A nanobody against tubulin-specific chaperone A

The starting design is a nanobody that lies across the helices of tubulin-specific chaperone A from a percomorph fish. Every structure and outcome here is a computational prediction, and none comes from an assay. Residues are numbered sequentially along each chain, without an antibody numbering scheme.

Target sequence: MREAVHSGLCLSLPLTTIRLLPVVERRLAKEESTYKTEAKEQEEKIERMKAEAGDEYVIKKQMEVLQESKMMIHDSHRRLVTAHSALVQILETEEDLNESEEYKEAKNILDSLKSVM

Starting nanobody: EVQLVESGGGLVQTGGSLRLSCTASGSISSFIDLGWYRQVPGTQYELVAGITGRRITEYEDSVKGRFTISRDNAKNTLYLQMNSLKPEDTGMYYCAGLLEETLEYSWGQGTQVTVSS

Computed backbone of the complex, before any changes:
Amino acid sequence: MREAVHSGLCLSLPLTTIRLLPVVERRLAKEESTYKTEAKEQEEKIERMKAEAGDEYVIKKQMEVLQESKMMIHDSHRRLVTAHSALVQILETEEDLNESEEYKEAKNILDSLKSVM
Amino acid sequence: EVQLVESGGGLVQTGGSLRLSCTASGSISSFIDLGWYRQVPGTQYELVAGITGRRITEYEDSVKGRFTISRDNAKNTLYLQMNSLKPEDTGMYYCAGLLEETLEYSWGQGTQVTVSS
């Protein structure tokens, strides 16, 4: 991505991207967590319905909702991995920016994810 | 390559409203993160409102309750509804998104919003 130079005061677009990617990762992690919670609540709902001898048709419909939530967990995780890869890639490509606060912060976040993973 | 084109900017009085549109040249589902950013001369690009994944939204504190981000996948369009506009909302507004295929942000050319006293 090339820099915007029309005003002479524009900041580097690579620096902007380096600042944004960790935020995207956090949002995708939040989305995945939300779907996991919804799926767990749906599982518990279905088990209560079975224990109370609920309507089989209604139970099947609820199982379809559960399956959709499970698919969304997978999709959110895949996108999280993609965003993580984007962060790794831009830090390798833009090594010349390593003294910037954005780069340093993104690198610290990346290193902390490696220590937990 | 998926291009983003903004429209809907202009001059409006304090207290007025504008609706910004951002149309993608391809499928909007090509983006794992989409958002509106603004630049006031001499400042960085700052997130105004974003959608990450399927439903995680985020707003800058100064616009919460006044601005609403939304998208229409059938029209491949991202919107920003801007209500109760203030002079400090004046700036160039950009649509941007993280492309899944390239792991890079795509940026529009911007649309000017000017709020008069």

The binder's framework residues Y37 and W107, with L98 and Y105 of CDR3, cover the target's T16, T17, L20 and L21. Further along that helix, the binder's D33 and E58 form salt bridges with the target's R27, while CDR2 reaches E31 and Y35. The binder's I32, E100 and L103 meet a second stretch, from R78 to A86. Each step makes substitutions in the parent sequence, the best design so far, and is judged against it.

How does T52R+G53R+L98F+Y105Q affect recognition of the target? Predicted recognition suffers badly. The binder's T52 rests on the target's V24, R27 and L28, and L98 and Y105 cover the nonpolar patch around L20 and L21, but the variant cannot be placed with confidence. Adding arginines near the target's R27 and R79 may cause crowding and repulsion, though no single substitution can be blamed.

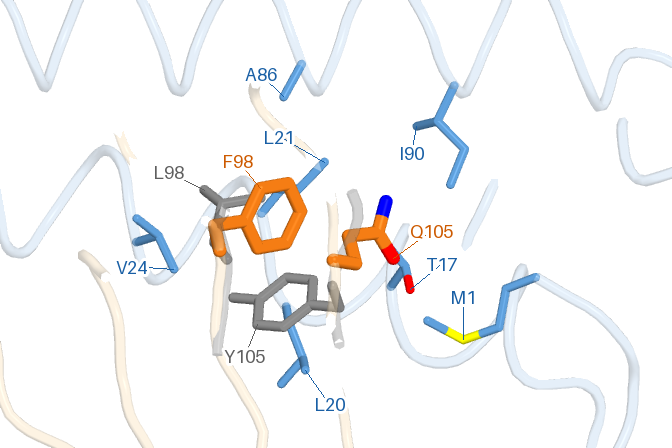
Y105Q and L98F laid onto the parent's pose near T17, L20, L21 and A86, with old side chains gray, new ones orange and target residues blue. Only one of the repeated predictions is pictured each time, with dashes for its possible hydrogen bonds; only those that persist from model to model count as bonds in the text.

What is the impact of G53S on binding strength? Predicted strength decreases. The glycine only grazes the target's L28, E31 and R79, and serine adds a hydrogen bond to R79. However, the binder's T52 leaves L28 and its R55 loses a salt bridge to the target's E38, suggesting that the side chain nudges CDR2 out of place.

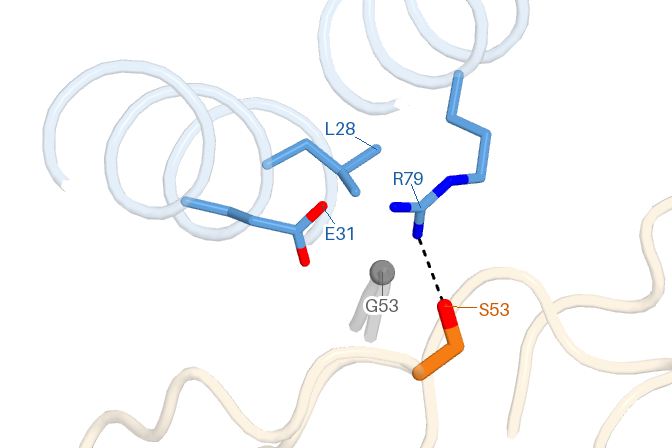
G53S beside the target's L28, E31 and R79.

If I order the L98F variant, should I expect better or worse binding? Better; modelled binding improves, and L98F enters the parent sequence. Leucine touches the target's L21, whereas phenylalanine reaches both L21 and A86. The larger ring probably fills the nonpolar space between the helices more completely.

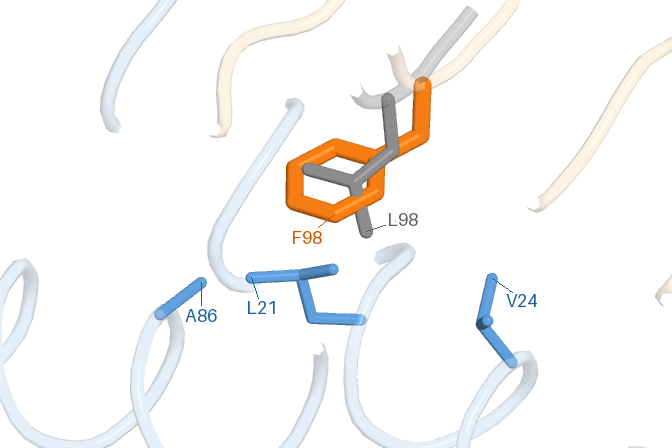
L98F with the target's L21, V24 and A86.

Is my colleague right that G53A binds more poorly than the parent sequence? Yes, according to the prediction. Alanine makes only glancing contact with the target's E31 and R79, while the binder's T52 slips off V24 and L28, though it gains a hydrogen bond to E31. As with serine, the cost seems to lie in rearranged neighbours.

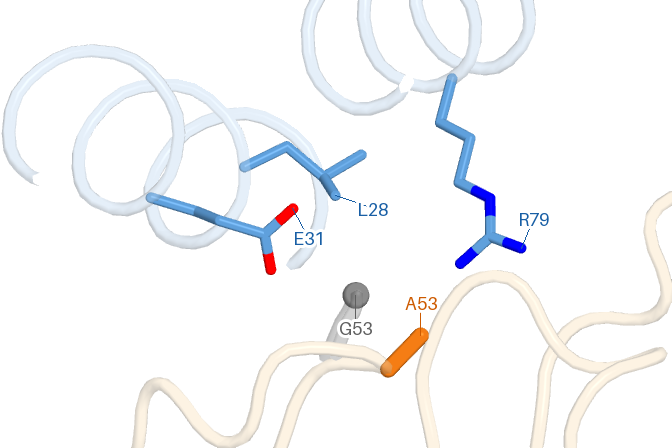
G53A near the target's L28, E31 and R79.

Could you explain what F31L does to recognition? Computed recognition suffers severely. Both phenylalanine and leucine merely brush the target's R79, so the contacts do not explain the loss. The ring may support the shape of CDR1.

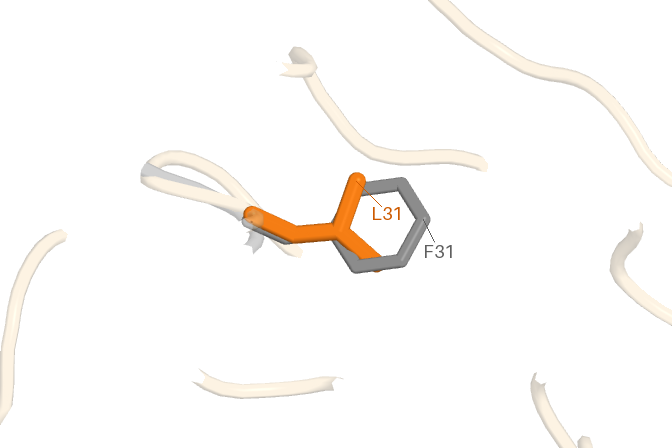
F31L, with no target residue close enough to be drawn.

How does binding strength respond to R54K? It is predicted to decrease. The binder's R54 lies against the target's M72, forms a salt bridge with D75 and makes a backbone hydrogen bond to E31, despite the like charge of R79 nearby. Lysine holds no lasting contact, so positive charge alone seems unable to replace arginine's longer reach and flat tip.

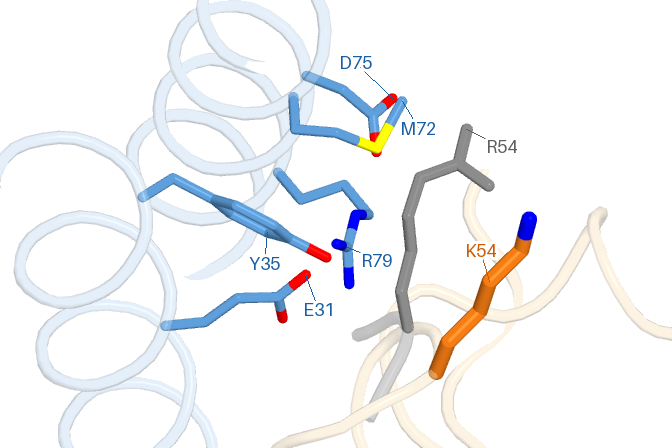
R54K among the target's E31, M72, D75 and R79.

Would R54Q+I56W+E58I+E100R be a better or worse variant to order? Neither; expected binding is about the same, and the parent sequence stands. Glutamine gives up the contacts of R54, isoleucine drops salt bridges to the target's R26 and R27, and R100 faces the target's R78 with a like charge. Tryptophan lies against the target's E31, T34 and Y35 and hydrogen-bonds to Y35, which may offset those losses.

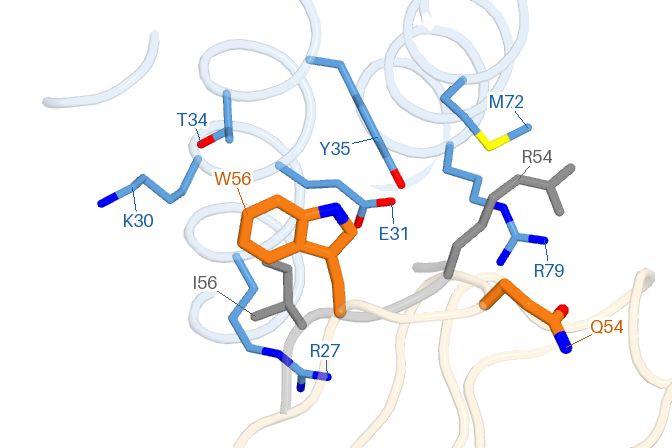
I56W and R54Q near the target's E31, T34, Y35 and M72.

My colleague thinks Y105F weakens binding; is that so? No, predicted binding is comparable, and the tyrosine stays. Phenylalanine keeps the target's T17 and L20 and adds L21 and V24, while contacts elsewhere are both gained and lost. The hydroxyl appears dispensable on this largely nonpolar surface.

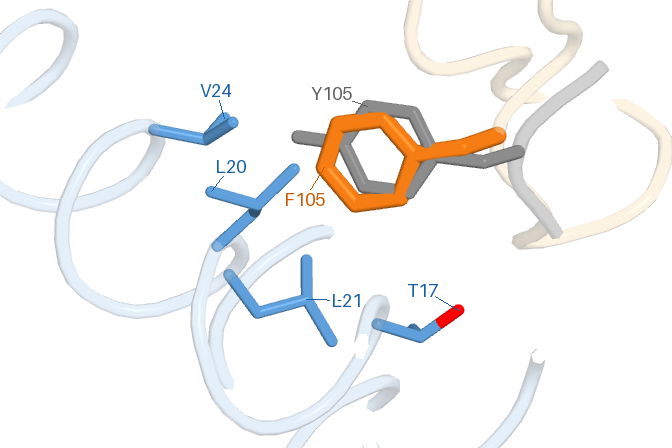
Y105F against the target's T17, L20, L21 and V24.

What happens to recognition with F31Y+I32R+R54W+E100T? Modelled recognition suffers. The pose shifts, and the binder's R32 gains a salt bridge to the target's D75 but sits beside the positive R79. W54 retains only M72, and neither Y31 nor T100 holds a steady contact, so the salt bridge to the target's R78 is gone. These changes cannot be weighed separately.

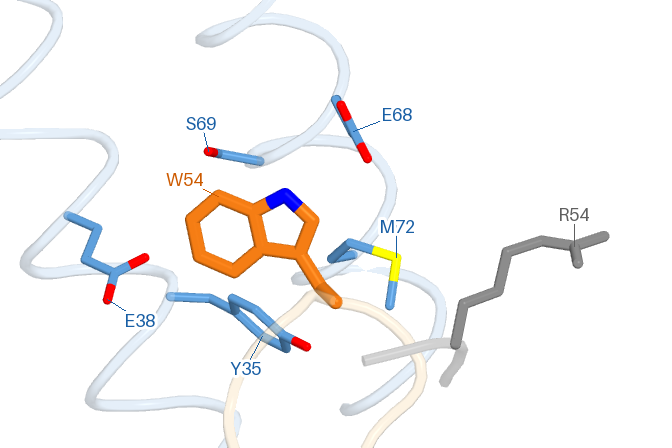
R54W near the target's Y35, E68 and M72, with the old binder laid onto the new pose.

What impact does E58Y have on binding strength? Predicted strength is essentially unaffected, and the glutamate stays. Tyrosine gives up the salt bridges to the target's R26 and R27 but still lies along R27. Packing against the arginine may be enough to replace charge pairing here.

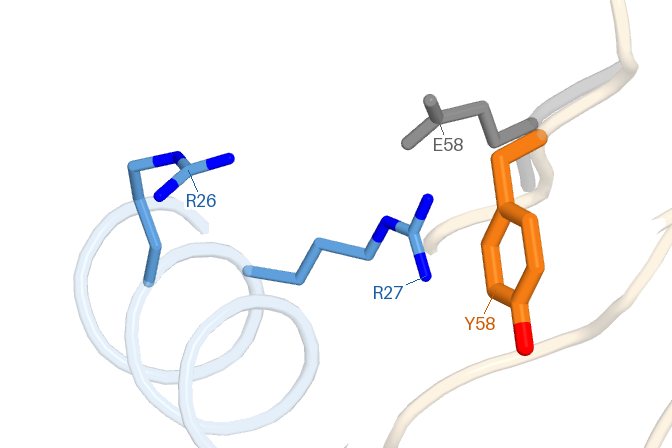
E58Y beside the target's R26 and R27.

I am considering ordering Y105D; is it better or worse than the parent sequence? Worse; computed binding drops. Tyrosine covers the target's T17 and L20, whereas aspartate just skims H6, T16 and T17. A short, charged side chain is probably a poor partner for the leucine it leaves uncovered.

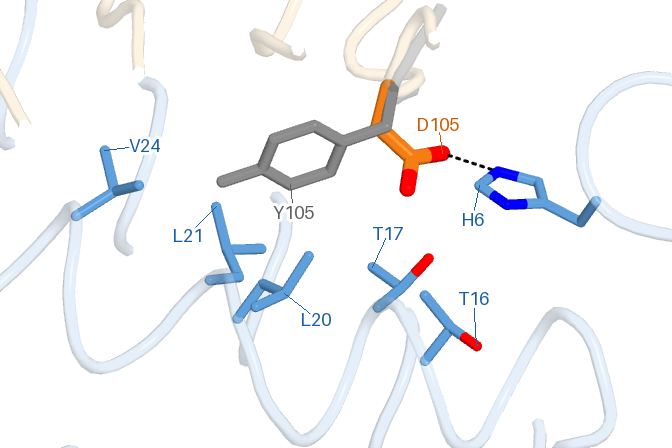
Y105D near the target's H6, T16, T17 and L20.

Is it true, as my colleague believes, that T52K binds more poorly? Yes, the prediction agrees. Threonine nestles against the target's V24, R27 and L28 and hydrogen-bonds to R27. With lysine the binder takes a different pose, and K52 hardly meets R27 or E31. A long, positive side chain seems ill suited to this spot beside an arginine.

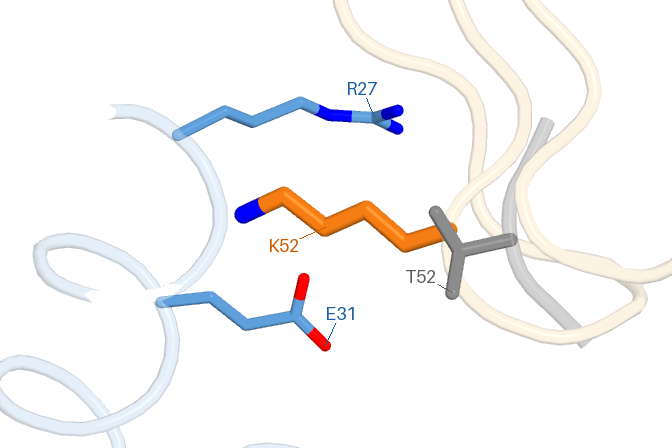
T52K near the target's R27 and E31, with the old binder laid onto the new pose.

How well is the target recognised after F98N? Predicted recognition falls sharply. The phenylalanine spans the target's L21 and A86, and with asparagine no reliable pose emerges. Since leucine serves and phenylalanine does better, this position probably needs nonpolar bulk.

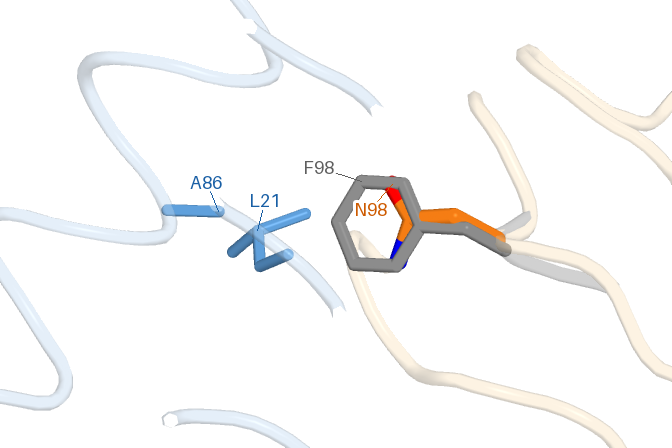
F98N with the target's L21 and A86.

Can you identify the impact of Y105H on binding strength? Modelled strength decreases. Histidine keeps the target's L20 but loses T17. Its smaller, more polar ring probably covers this patch less well than tyrosine or phenylalanine.

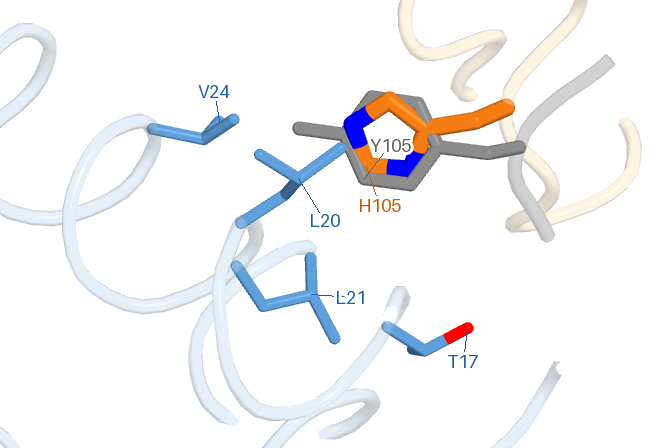
Y105H by the target's T17, L20, L21 and V24.

Before I order Y105I, does it look better or worse? Better; predicted binding improves, and Y105I joins L98F in the parent sequence. Isoleucine touches the same target residues, T17 and L20, and the binder's Y37 gains a hydrogen bond to the target's R27. The contacts do not fully explain the gain, but a compact nonpolar side chain may let the surfaces settle together more closely.

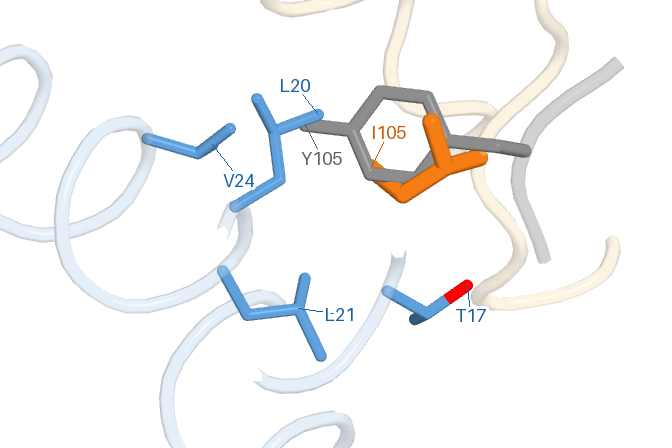
Y105I by the target's T17, L20, L21 and V24.

Would you agree with my colleague that G53A+I56Y+L103Q+I105M binds more poorly? No, it is predicted to bind more strongly, and all four substitutions are carried forward. Methionine extends from the target's T17 and L20 to L21 and V24. Y56 keeps K30 and E31 while trading T34 for R27, Q103 touches T82 in place of A86, and A53 still only brushes R79. The binder's E58 also gains a salt bridge to K30. No substitution can take sole credit, and G53A, unfavorable alone in an earlier parent, may simply be tolerated here.

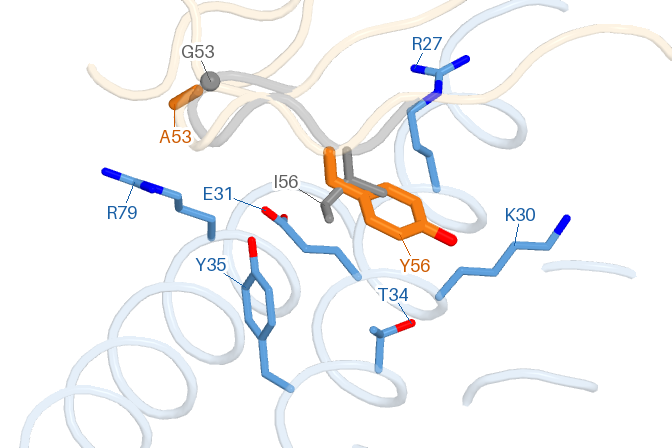
I56Y and G53A near the target's R27, K30, E31 and R79.

What effect does I32G+D33L+E58Y+E100Q have on recognition? Computed recognition suffers greatly, and the parent sequence is kept. The variant has no dependable pose. It removes the isoleucine that rests on the target's R79, along with the acids that pair with R27, K30 and R78. E58Y alone made little difference earlier, so the other substitutions or the combined loss of negative charge may be responsible.

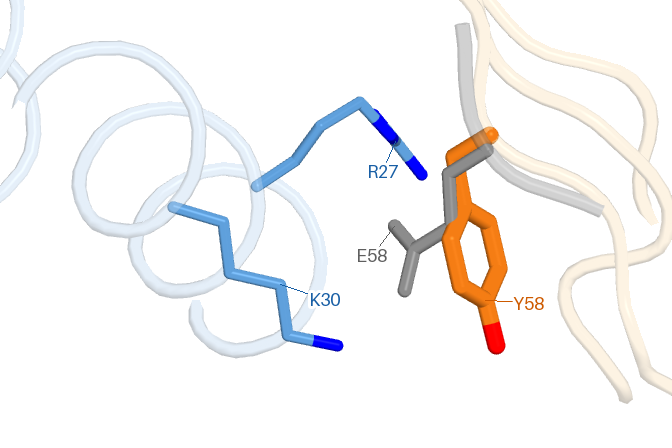
E58Y near the target's R27 and K30, with the variant laid onto the parent's pose.

The best design overall carries G53A+I56Y+L98F+L103Q+Y105M relative to the start. It has a confidently modelled interface and is predicted to bind far better than the starting design.

Final nanobody: EVQLVESGGGLVQTGGSLRLSCTASGSISSFIDLGWYRQVPGTQYELVAGITARRYTEYEDSVKGRFTISRDNAKNTLYLQMNSLKPEDTGMYYCAGFLEETQEMSWGQGTQVTVSS

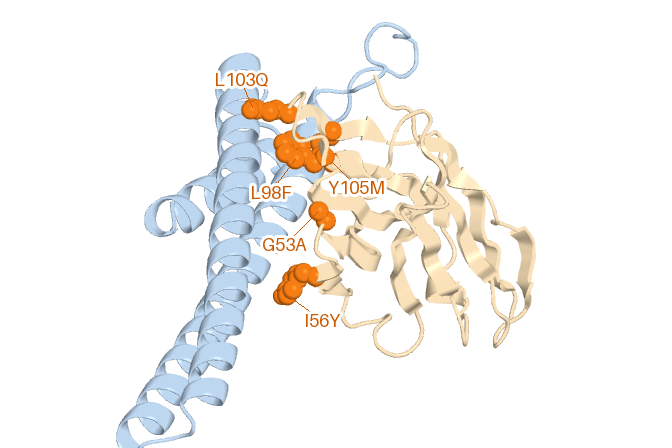
The whole final complex, with the target pale blue, the binder pale orange and side chains that differ from the start as orange spheres.

What does this target want from a binder? The predictions most clearly favor nonpolar cover for the target's T17, L20, L21, V24 and A86. That means phenylalanine at binder position 98 and an aliphatic side chain at 105, either isoleucine or, as in the final combination, methionine. The binder's Y37 and W107 extend this cover along the helix. Asparagine at 98 and aspartate or histidine at 105 are disfavored.

Around the target's R27, K30 and R78, the favored design keeps the acids D33, E58 and E100, although E58 alone can give way to tyrosine. In CDR2, the predictions prefer threonine to lysine at 52, prefer arginine to lysine at 54 facing the target's M72 and D75, and accommodate an aromatic ring at 56. Position 53 does best small, with alanine accepted only alongside other substitutions. They also favor keeping the binder's F31 despite its slight contact, and they count against stripping several acids at once or adding long positive side chains beside the target's arginines.